# Supplementary Note: Sequence Changes in a Minibinder Against the Ribonuclease VapC

## Target and site

The target was the ribonuclease VapC from Clostridiales Family XVII. Incertae Sedis; the sequence used may be a single domain of it. VapC proteins are typically the toxin half of bacterial toxin–antitoxin pairs. All structures and outcomes below are computed estimates, not measurements, and would need experimental confirmation.

Target sequence: MAETVHVDANVILRLLLGEPEPQARAAEALFARAARGEFRIRIHPAVLAEVVYVLTSPRVAGLPRRRVTDALRALLTLDGVEVPDLEPTLAALRRFEETSLDWVDCLLLSYGPELPVYTFDEAVIRAGGRTP

Starting binder, 68 residues: GDEEMEAEIDQLMEDFENSGGDQEILKDLLKRLNLLLVALVRPSISDKKAEEFKERLEEIREMIEAAM

Co-folded model of the target and the binder:
Amino acid sequence: MAETVHVDANVILRLLLGEPEPQARAAEALFARAARGEFRIRIHPAVLAEVVYVLTSPRVAGLPRRRVTDALRALLTLDGVEVPDLEPTLAALRRFEETSLDWVDCLLLSYGPELPVYTFDEAVIRAGGRTP
Amino acid sequence: GDEEMEAEIDQLMEDFENSGGDQEILKDLLKRLNLLLVALVRPSISDKKAEEFKERLEEIREMIEAAM
């Protein structure tokens, strides 16, 4: 059984953005090794949140949500790539592109009603959260 | 940019057409295709072209999968 490794957000961003070119090539090679079965890449939820923040931040890439979610669906489809909770993560991607809620709220809400979300944010309450 | 991505997609399609249905080639093409989908996030690709390229890549994926 191949080992499982973490990657930080910067490795993912180099893969996604393709620059700087030497680091982008190194990230591509790493993901290609995972695709060949040499190991699995586990993307931690905190790392994924950082990637979303950077890609959507006007100070950095400022990308529209659909561009970001399309890329993240493709990333999660790569052979050898995993997240701890795939189905809630996929649901969070849909929620993120369809609403103005931030990523972490989308993720929390996407675990379903058996894991209630407590919040003071009125928008999250309207989306199914609970007031403490 | 847009021009470089379009060339990559054209090359992917040409390689598929030349594959002769070889299963190992088709598997490699799917891996390349998925990386191109990831790359569509790049800011050097316009929003309009990113959507067009995504649709084109999804059509090519369907063709590859049908040949497998």
């Amino acid at each position: 059984m191949a080992e499982t490794v973490h990657v930080d957000a910067n490795v993912i961003l180099r893969l996604l953005l393709g620059e700087p070119e030497p680091q982008a090539r190194a990230a591509e090679a790493l993901f290609a090794r995972a695709a060949r079965g040499e190991f699995r890449i586990r993307i931690h939820p905190a790392v994924l949140a950082e990637v979303v923040y950077v890609l959507t931040s006007p100070r950095v890439a400022g990308l529209p949500r659909r561009r970001v979610t399309d890329a993240l669906r493709a990333l999660l489809t790569l052979d050898g790539v995993e997240v701890p909770d795939l189905e809630p993560t996929l649901a969070a991607l849909r929620r993120f592109e369809e609403t103005s809620l931030d990523w972490v709220d989308c993720l929390l809400l996407s675990y379903g009603p058996e894991l209630p979300v407590y919040t003071f944010d009125e928008a999250v309450i309207r989306a199914g959260g609970r007031t403490p | 940019g847009d021009e470089e991505m379009e060339a990559e997609i054209d090359q992917l399609m040409e390689d598929f057409e030349n594959s002769g249905g070889d299963q190992e080639i088709l598997k490699d093409l799917l891996k390349r295709l998925n990386l191109l989908l990831v790359a569509l996030v790049r800011p050097s690709i316009s929003d309009k072209k990113a959507e067009e390229f995504k649709e084109r890549l999804e059509e090519i994926r369907e063709m590859i999968e049908a040949a497998m």

The site combined a greasy surface (target Leu15, Leu16, Leu17, Ala71, Ala74, Leu75 and Leu78) with charged residues around it, notably target Glu28, Arg67, Asp70 and Asp79. In the starting model, binder helix 2 lay against the greasy surface, the loop after it ran past target Arg67, and helix 3 placed Asp47 and Lys54 in salt bridges with target Arg67 and Asp70. Each trial below altered the best design so far, called the template.

## Trial 1: Leu40→Asp and Arg42→Tyr

Binder Leu40, in helix 2, made a backbone hydrogen bond to target Arg67. Arg42, in the loop, bonded through its side chain to the backbone of target Leu15 and Leu16, paired with Glu28, and lay against Leu17 and Gly18. Under the Leu40→Asp, Arg42→Tyr variant, interaction with the target was predicted to be strongly disfavoured, and the template stayed. The model gave no reliable placement, so new contacts could not be read. Tyrosine's lack of positive charge probably cost the pairing with Glu28, though the two changes were not separated.

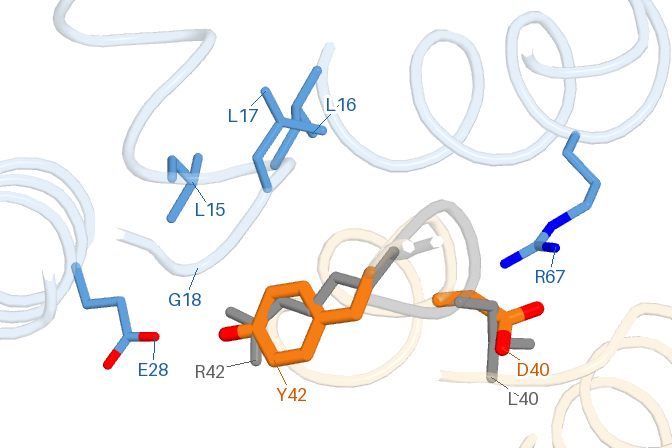
Close-up of Arg42→Tyr and Leu40→Asp, with the old side chains gray, the new ones orange, and target Leu15, Leu16, Leu17, Gly18, Glu28 and Arg67 blue. These views use one predicted model apiece and draw its polar contacts as dashes; a bond that most other predictions lack is treated as absent in the text.

## Trial 2: Leu37→Asn and Val38→Glu

Both residues sat in binder helix 2. Leu37 only grazed target Ala71 and Ala74, while Val38 packed against Leu15, Leu16, Ala74, Leu75 and Leu78. Bottom line on Leu37→Asn with Val38→Glu: much poorer predicted binding than the template, which was kept. No trustworthy pose emerged. A likely reason is that polar and charged groups suited this greasy surface badly.

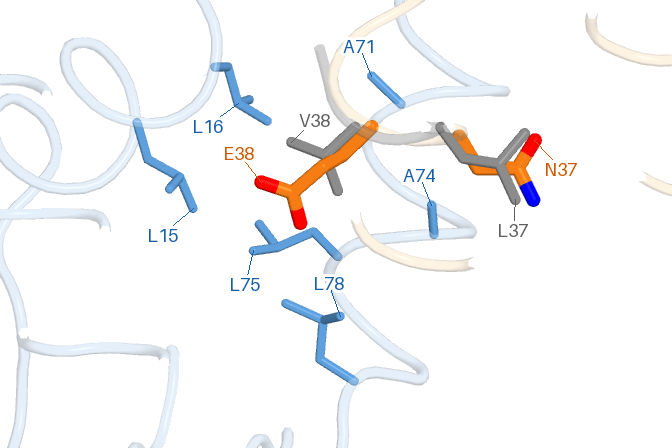
Close-up of Val38→Glu and Leu37→Asn, with target Leu15, Leu16, Ala71, Ala74, Leu75 and Leu78.

## Trial 3: Asn34→Val and Val41→Phe

Asn34 lay at the edge of helix 2, lightly touching target Ala74, Thr77 and Leu78. Val41 packed on Leu16 and Ala71 and made a backbone hydrogen bond to Arg67. For the binder carrying Asn34→Val and Val41→Phe, the association with the target was predicted to be heavily disfavoured relative to the template, which remained in place. The binding arrangement was left uncertain. Phenylalanine may have been too large for the space valine filled, but the pair was tested only together.

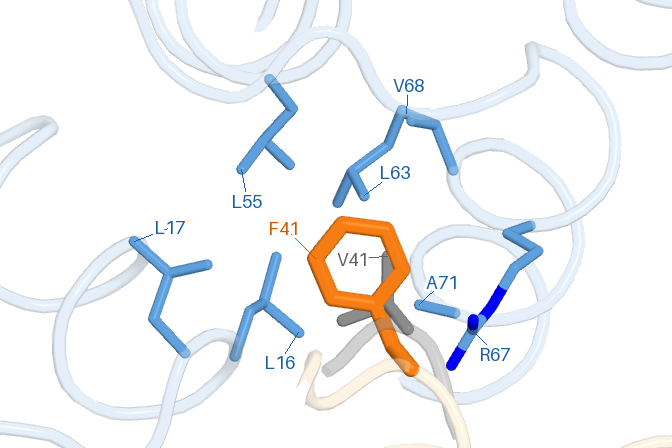
Close-up of Val41→Phe, with target Leu16, Leu17, Leu55, Leu63, Arg67, Val68 and Ala71.

## Trial 4: Leu37→Lys and Arg42→Glu

This trial returned to Leu37, with its slight contacts to target Ala71 and Ala74, and to Arg42, with its salt bridge to Glu28 and its bonds to the backbone of Leu15 and Leu16. With Leu37→Lys and Arg42→Glu, predicted binding came out far weaker than for the template, which was not replaced. The model could not place the binder dependably. Glutamate at 42 would probably have repelled target Glu28; the share due to Lys37 is unknown.

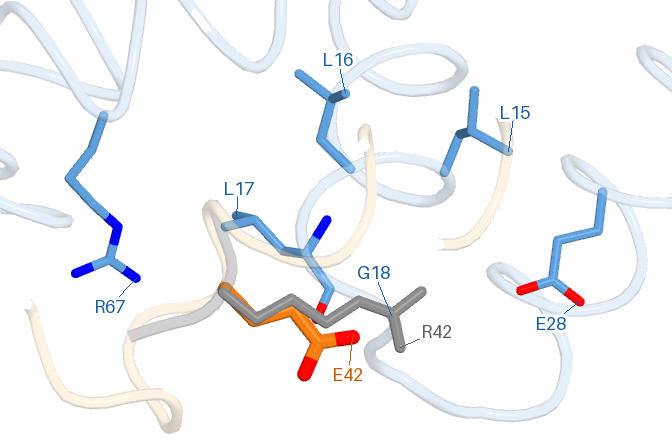
Close-up of Arg42→Glu laid onto the earlier design's pose, with target Leu15, Leu16, Leu17, Gly18, Glu28 and Arg67.

## Trial 5: Ile45→Lys

Ile45, in the loop before helix 3, made a backbone hydrogen bond to target Arg67. Under the Ile45→Lys variant, interaction with the target was predicted to be strongly disfavoured, and the template stood. No dependable interface was modelled. Lysine probably brought an unwelcome positive charge close to Arg67.

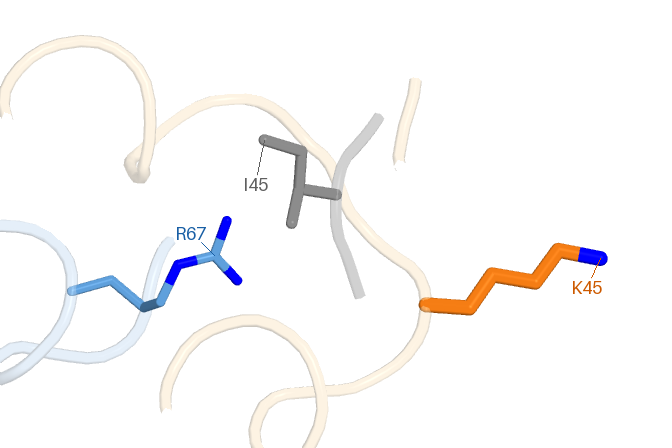
Close-up of Ile45→Lys laid onto the earlier design's pose, with target Arg67.

## Trial 6: Val41→Glu and Pro43→Leu

Val41 packed on target Leu16 and Ala71, with its backbone bonded to Arg67; Pro43, in the loop, rested on Leu17. Bottom line on Val41→Glu with Pro43→Leu: much poorer predicted binding, so the template carried on. Again the pose could not be trusted. A charged group at 41 was probably a poor match for Leu16 and Ala71, while the effect of Leu43 remained unresolved.

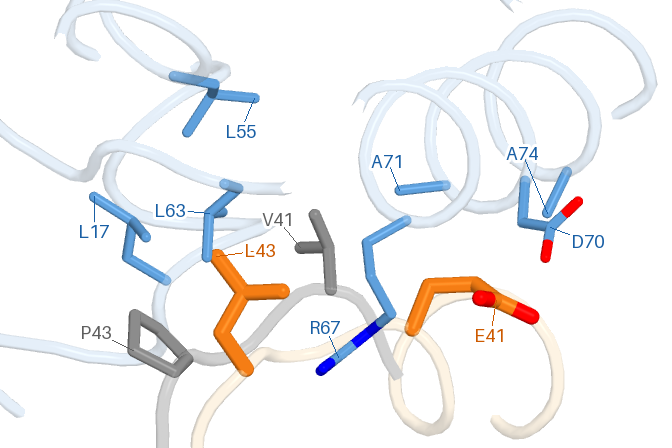
Close-up of Val41→Glu and Pro43→Leu, with target Leu17, Leu55, Leu63, Arg67, Asp70, Ala71 and Ala74.

## Trial 7: Lys31→Arg and Ala39→Lys

Both positions were in helix 2 and made only faint contacts: Lys31 with target Ala35 and Asp79, Ala39 with Leu16. For the binder carrying Lys31→Arg and Ala39→Lys, the association with the target was predicted to be favored over the template, and both changes were carried forward. Lys39 formed a salt bridge with target Glu28, whereas Arg31 still made only faint contacts. The new pairing of opposite charges is a plausible source of the gain, though the changes were not tested apart.

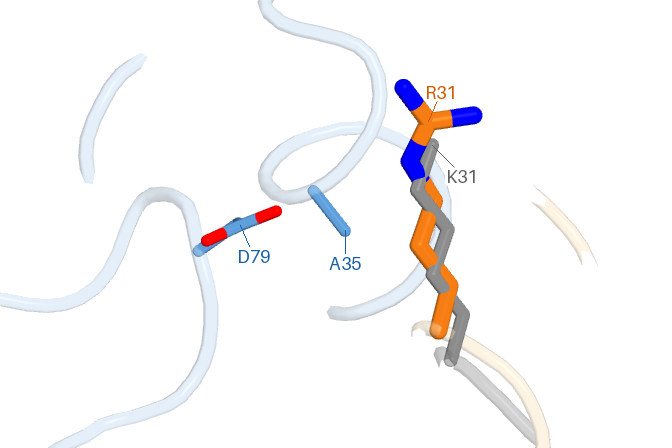
Close-up of Lys31→Arg, with target Ala35 and Asp79.

## Trial 8: Val38→Ala and Asp47→Glu

Val38 now packed on target Leu15, Ala74, Leu75 and Leu78; Asp47, in helix 3, held a salt bridge with Arg67. With Val38→Ala and Asp47→Glu, predicted binding came out stronger than for the template, and this design replaced it. Ala38 touched the greasy surface only lightly, and Glu47 kept the salt bridge. Elsewhere, Asn34 gained packing on Thr77, Leu35 on Leu15 and Val41 on Val68, while Val41 lost its backbone bond to Arg67. The smaller alanine may have let neighbouring residues sit closer, but the pair was not separated.

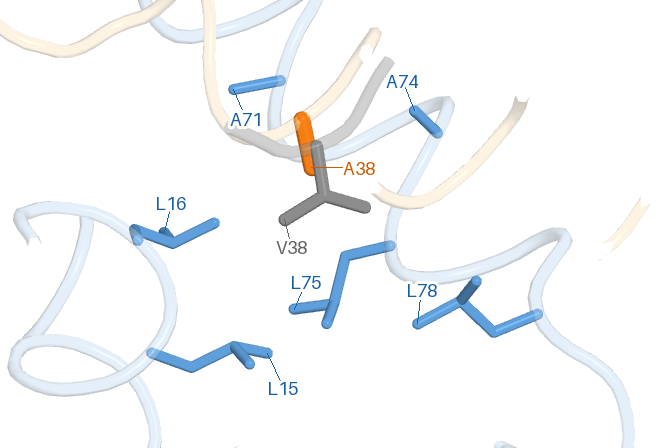
Close-up of Val38→Ala, with target Leu15, Leu16, Ala71, Ala74, Leu75 and Leu78.

## Trial 9: Lys39→Leu and Glu47→Ala

Each of these residues held a salt bridge, Lys39 with target Glu28 and Glu47 with target Arg67. Under the Lys39→Leu, Glu47→Ala variant, interaction with the target was predicted to be essentially unaffected, and the template was retained. Leu39 packed on Leu15 instead, and Ala47 merely brushed Arg67. Binder Arg31 gained a salt bridge with Asp79, which may have helped offset the lost pairings.

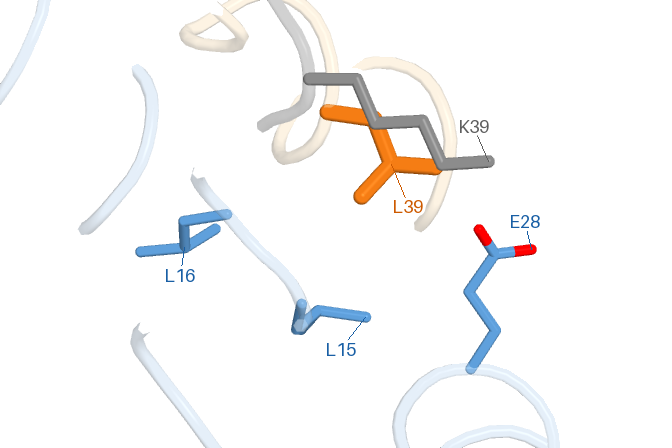
Close-up of Lys39→Leu, with target Leu15, Leu16 and Glu28.

## Trial 10: Arg31→Lys and Glu47→Val

In the template, Arg31 packed on target Ala35, and Glu47 paired with Arg67. Bottom line on Arg31→Lys with Glu47→Val: much poorer predicted binding, and no change to the template. Lys31 bonded to the backbone of Ala35 and packed on Asp79, but Val47 lost the salt bridge. That loss may have contributed, yet Ala47 had lost it too without such a drop, so the contacts do not explain the result.

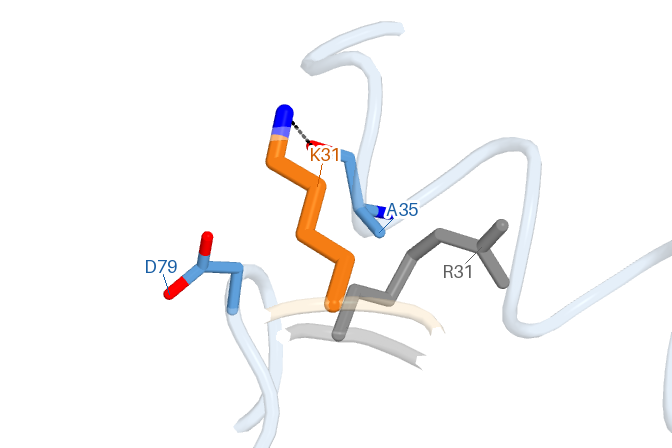
Close-up of Arg31→Lys, with target Ala35 and Asp79.

## Trial 11: Asn34→Gln

Asn34 packed on target Thr77 from helix 2. For the binder carrying Asn34→Gln, the association with the target was predicted to be favored over the template, and Gln34 was carried forward. Its side chain bonded to the backbone of Ala74 and Thr77 and to the Thr77 side chain, and packed on Ala74 and Leu78. The longer amide side chain probably reached more partners. Arg31 also gained a salt bridge with Asp79.

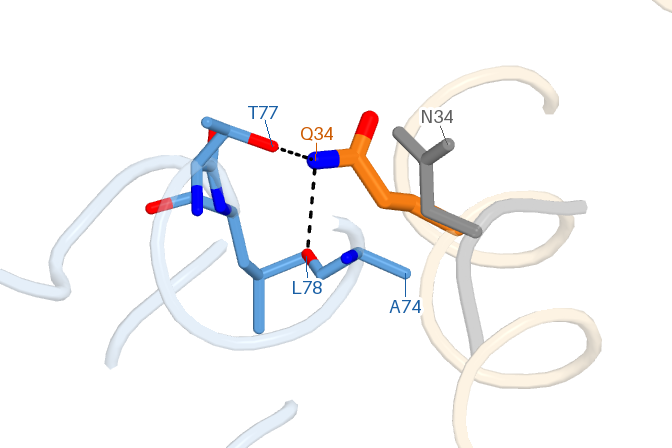
Close-up of Asn34→Gln, with target Ala74, Thr77 and Leu78.

## Trial 12: Leu40→Ala

Leu40 still made its backbone hydrogen bond to target Arg67. With Leu40→Ala, predicted binding came out far weaker than for the template, which was kept. The bond disappeared, leaving a slight touch on Arg67, and Gln34 lost its bond to the Thr77 backbone. The smaller, less greasy side chain may have supported this stretch of the binder less well, although the contacts do not prove it.

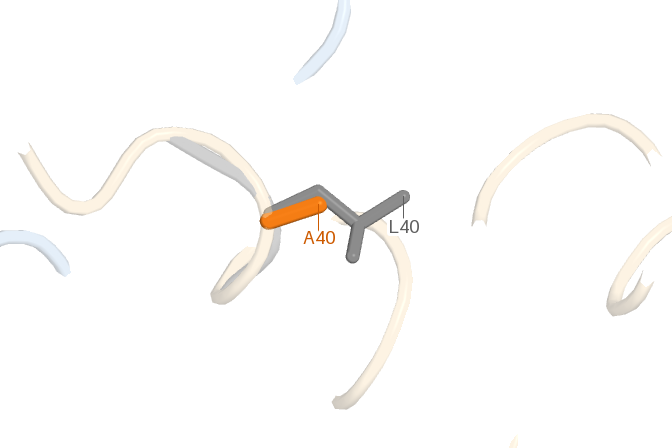
Close-up of Leu40→Ala, with no target residue close enough to be drawn.

## Trial 13: Arg31→Phe

Arg31 now bonded to the backbone of target Ala35, packed on that residue, and paired with Asp79. Under the Arg31→Phe variant, interaction with the target was predicted to be about the same, so the template was left as it was. The binder's new Phe31 packed on the target's own Phe31 and on Ala32, Ala35 and Leu78. Greasy and aromatic contact probably compensated for the lost charge pairing.

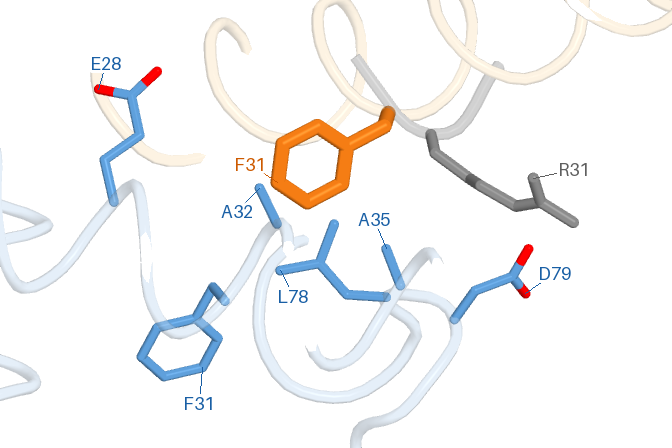
Close-up of binder Arg31→Phe, with target Glu28, Phe31, Ala32, Ala35, Leu78 and Asp79.

## Trial 14: Pro43→Glu and Ala50→His

Pro43 packed on target Leu17, and Ala50, in helix 3, lightly touched Arg67. Bottom line on Pro43→Glu with Ala50→His: much poorer predicted binding, and the template was unchanged. Glu43 lost Leu17 and only skimmed Leu63, while His50 packed on Arg67. Placing a charge beside greasy residues was probably unfavourable, but His50 could also have contributed.

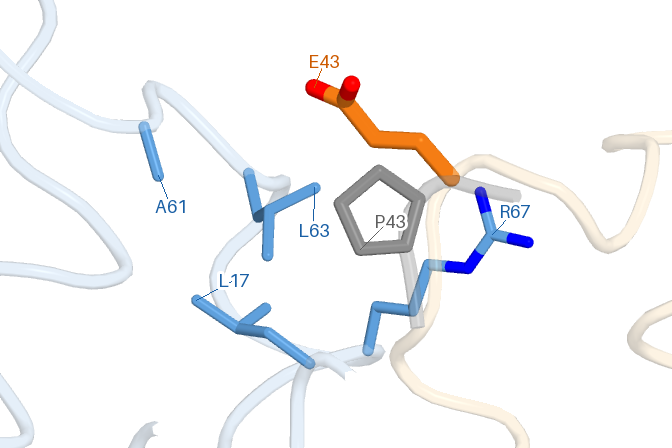
Close-up of Pro43→Glu, with target Leu17, Ala61, Leu63 and Arg67.

## Trial 15: Leu37→Met and Glu47→Asp

Leu37 grazed target Ala71 and Ala74, and Glu47 paired with Arg67. For the binder carrying Leu37→Met and Glu47→Asp, the association with the target was predicted to be on par with the template, which stayed. Both sets of contacts persisted, consistent with swaps that kept a greasy residue at 37 and an acid at 47.

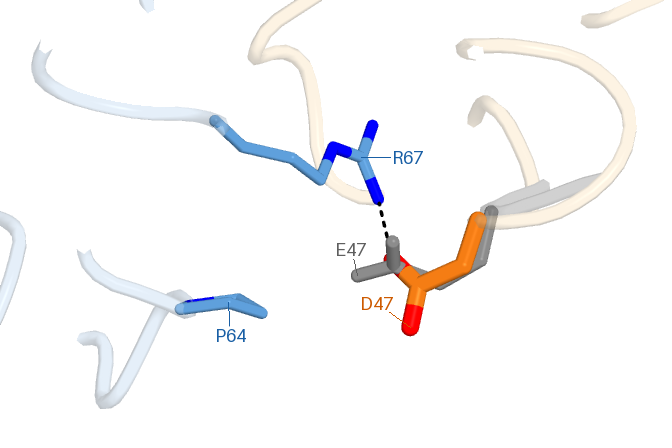
Close-up of Glu47→Asp, with target Pro64 and Arg67.

## Trial 16: Ser46→Thr

Ser46, in the loop, made slight contact with target Arg67. With Ser46→Thr, predicted binding came out about equal to the template, which was retained. Thr46 made the same slight contact, in keeping with a small change between two hydroxyl side chains.

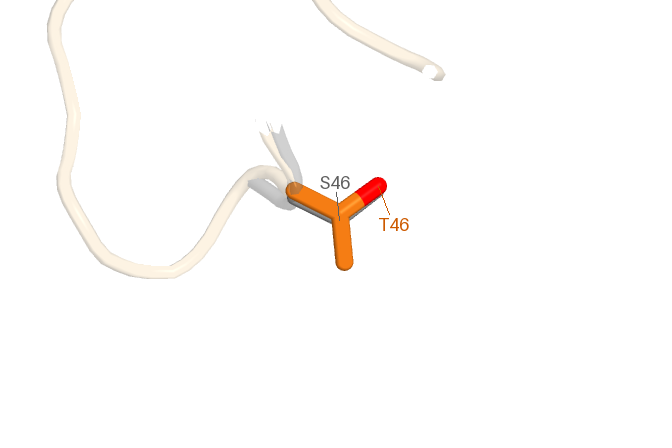
Close-up of Ser46→Thr, with no target residue close enough to be drawn.

## The final design

The best design was the template from trial 11, carrying Lys31→Arg, Asn34→Gln, Val38→Ala, Ala39→Lys and Asp47→Glu. Its predicted binding was far better than that of the starting binder, and its interface was modelled with confidence.

Final binder: GDEEMEAEIDQLMEDFENSGGDQEILKDLLRRLQLLLAKLVRPSISEKKAEEFKERLEEIREMIEAAM

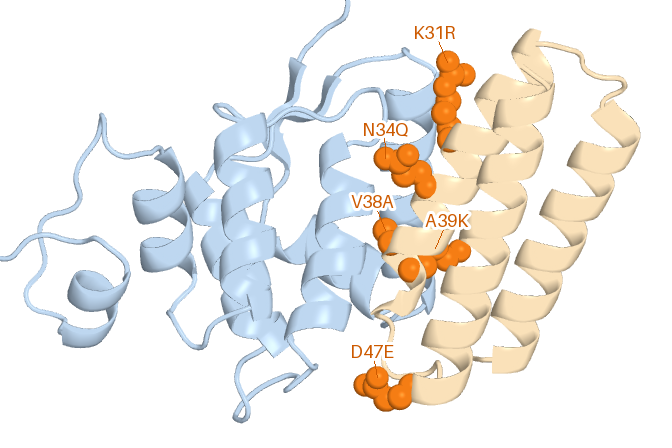
The whole final complex, with the target pale blue, the binder pale orange, and side chains that differ from the start shown as orange spheres.

## What this target wants from a binder

The predictions favor a mostly greasy helix 2 with polar or charged side chains placed to meet specific partners. Glutamine at 34 had the clearest support, since it was tested alone and reached target Ala74, Thr77 and Leu78. At 38, small alanine appeared in an improved pair, while glutamate appeared in a failed one. At 37, leucine or methionine looked acceptable; asparagine and lysine occurred only in much poorer pairs.

Leucine at 40 should be kept, as alanine alone was costly. Valine at 41 is the cautious choice, because phenylalanine and glutamate both featured in failed pairs. Arginine at 42 suits target Glu28 and the nearby backbone, and proline at 43 suits Leu17, though their replacements were never tested alone. Lysine at 45 is best avoided.

Around the edge, arginine or phenylalanine served at 31. Lysine at 39 can pair with target Glu28, though leucine was tolerated in combination. An acid at 47 can pair with target Arg67, but alanine's neutral result in a pair means this salt bridge may not be essential. Lys54 was never varied; its pairing with target Asp70 is a sensible contact to preserve. Above all, the predictions advise against putting charge onto the greasy surface or setting like charges against target Glu28 or Arg67.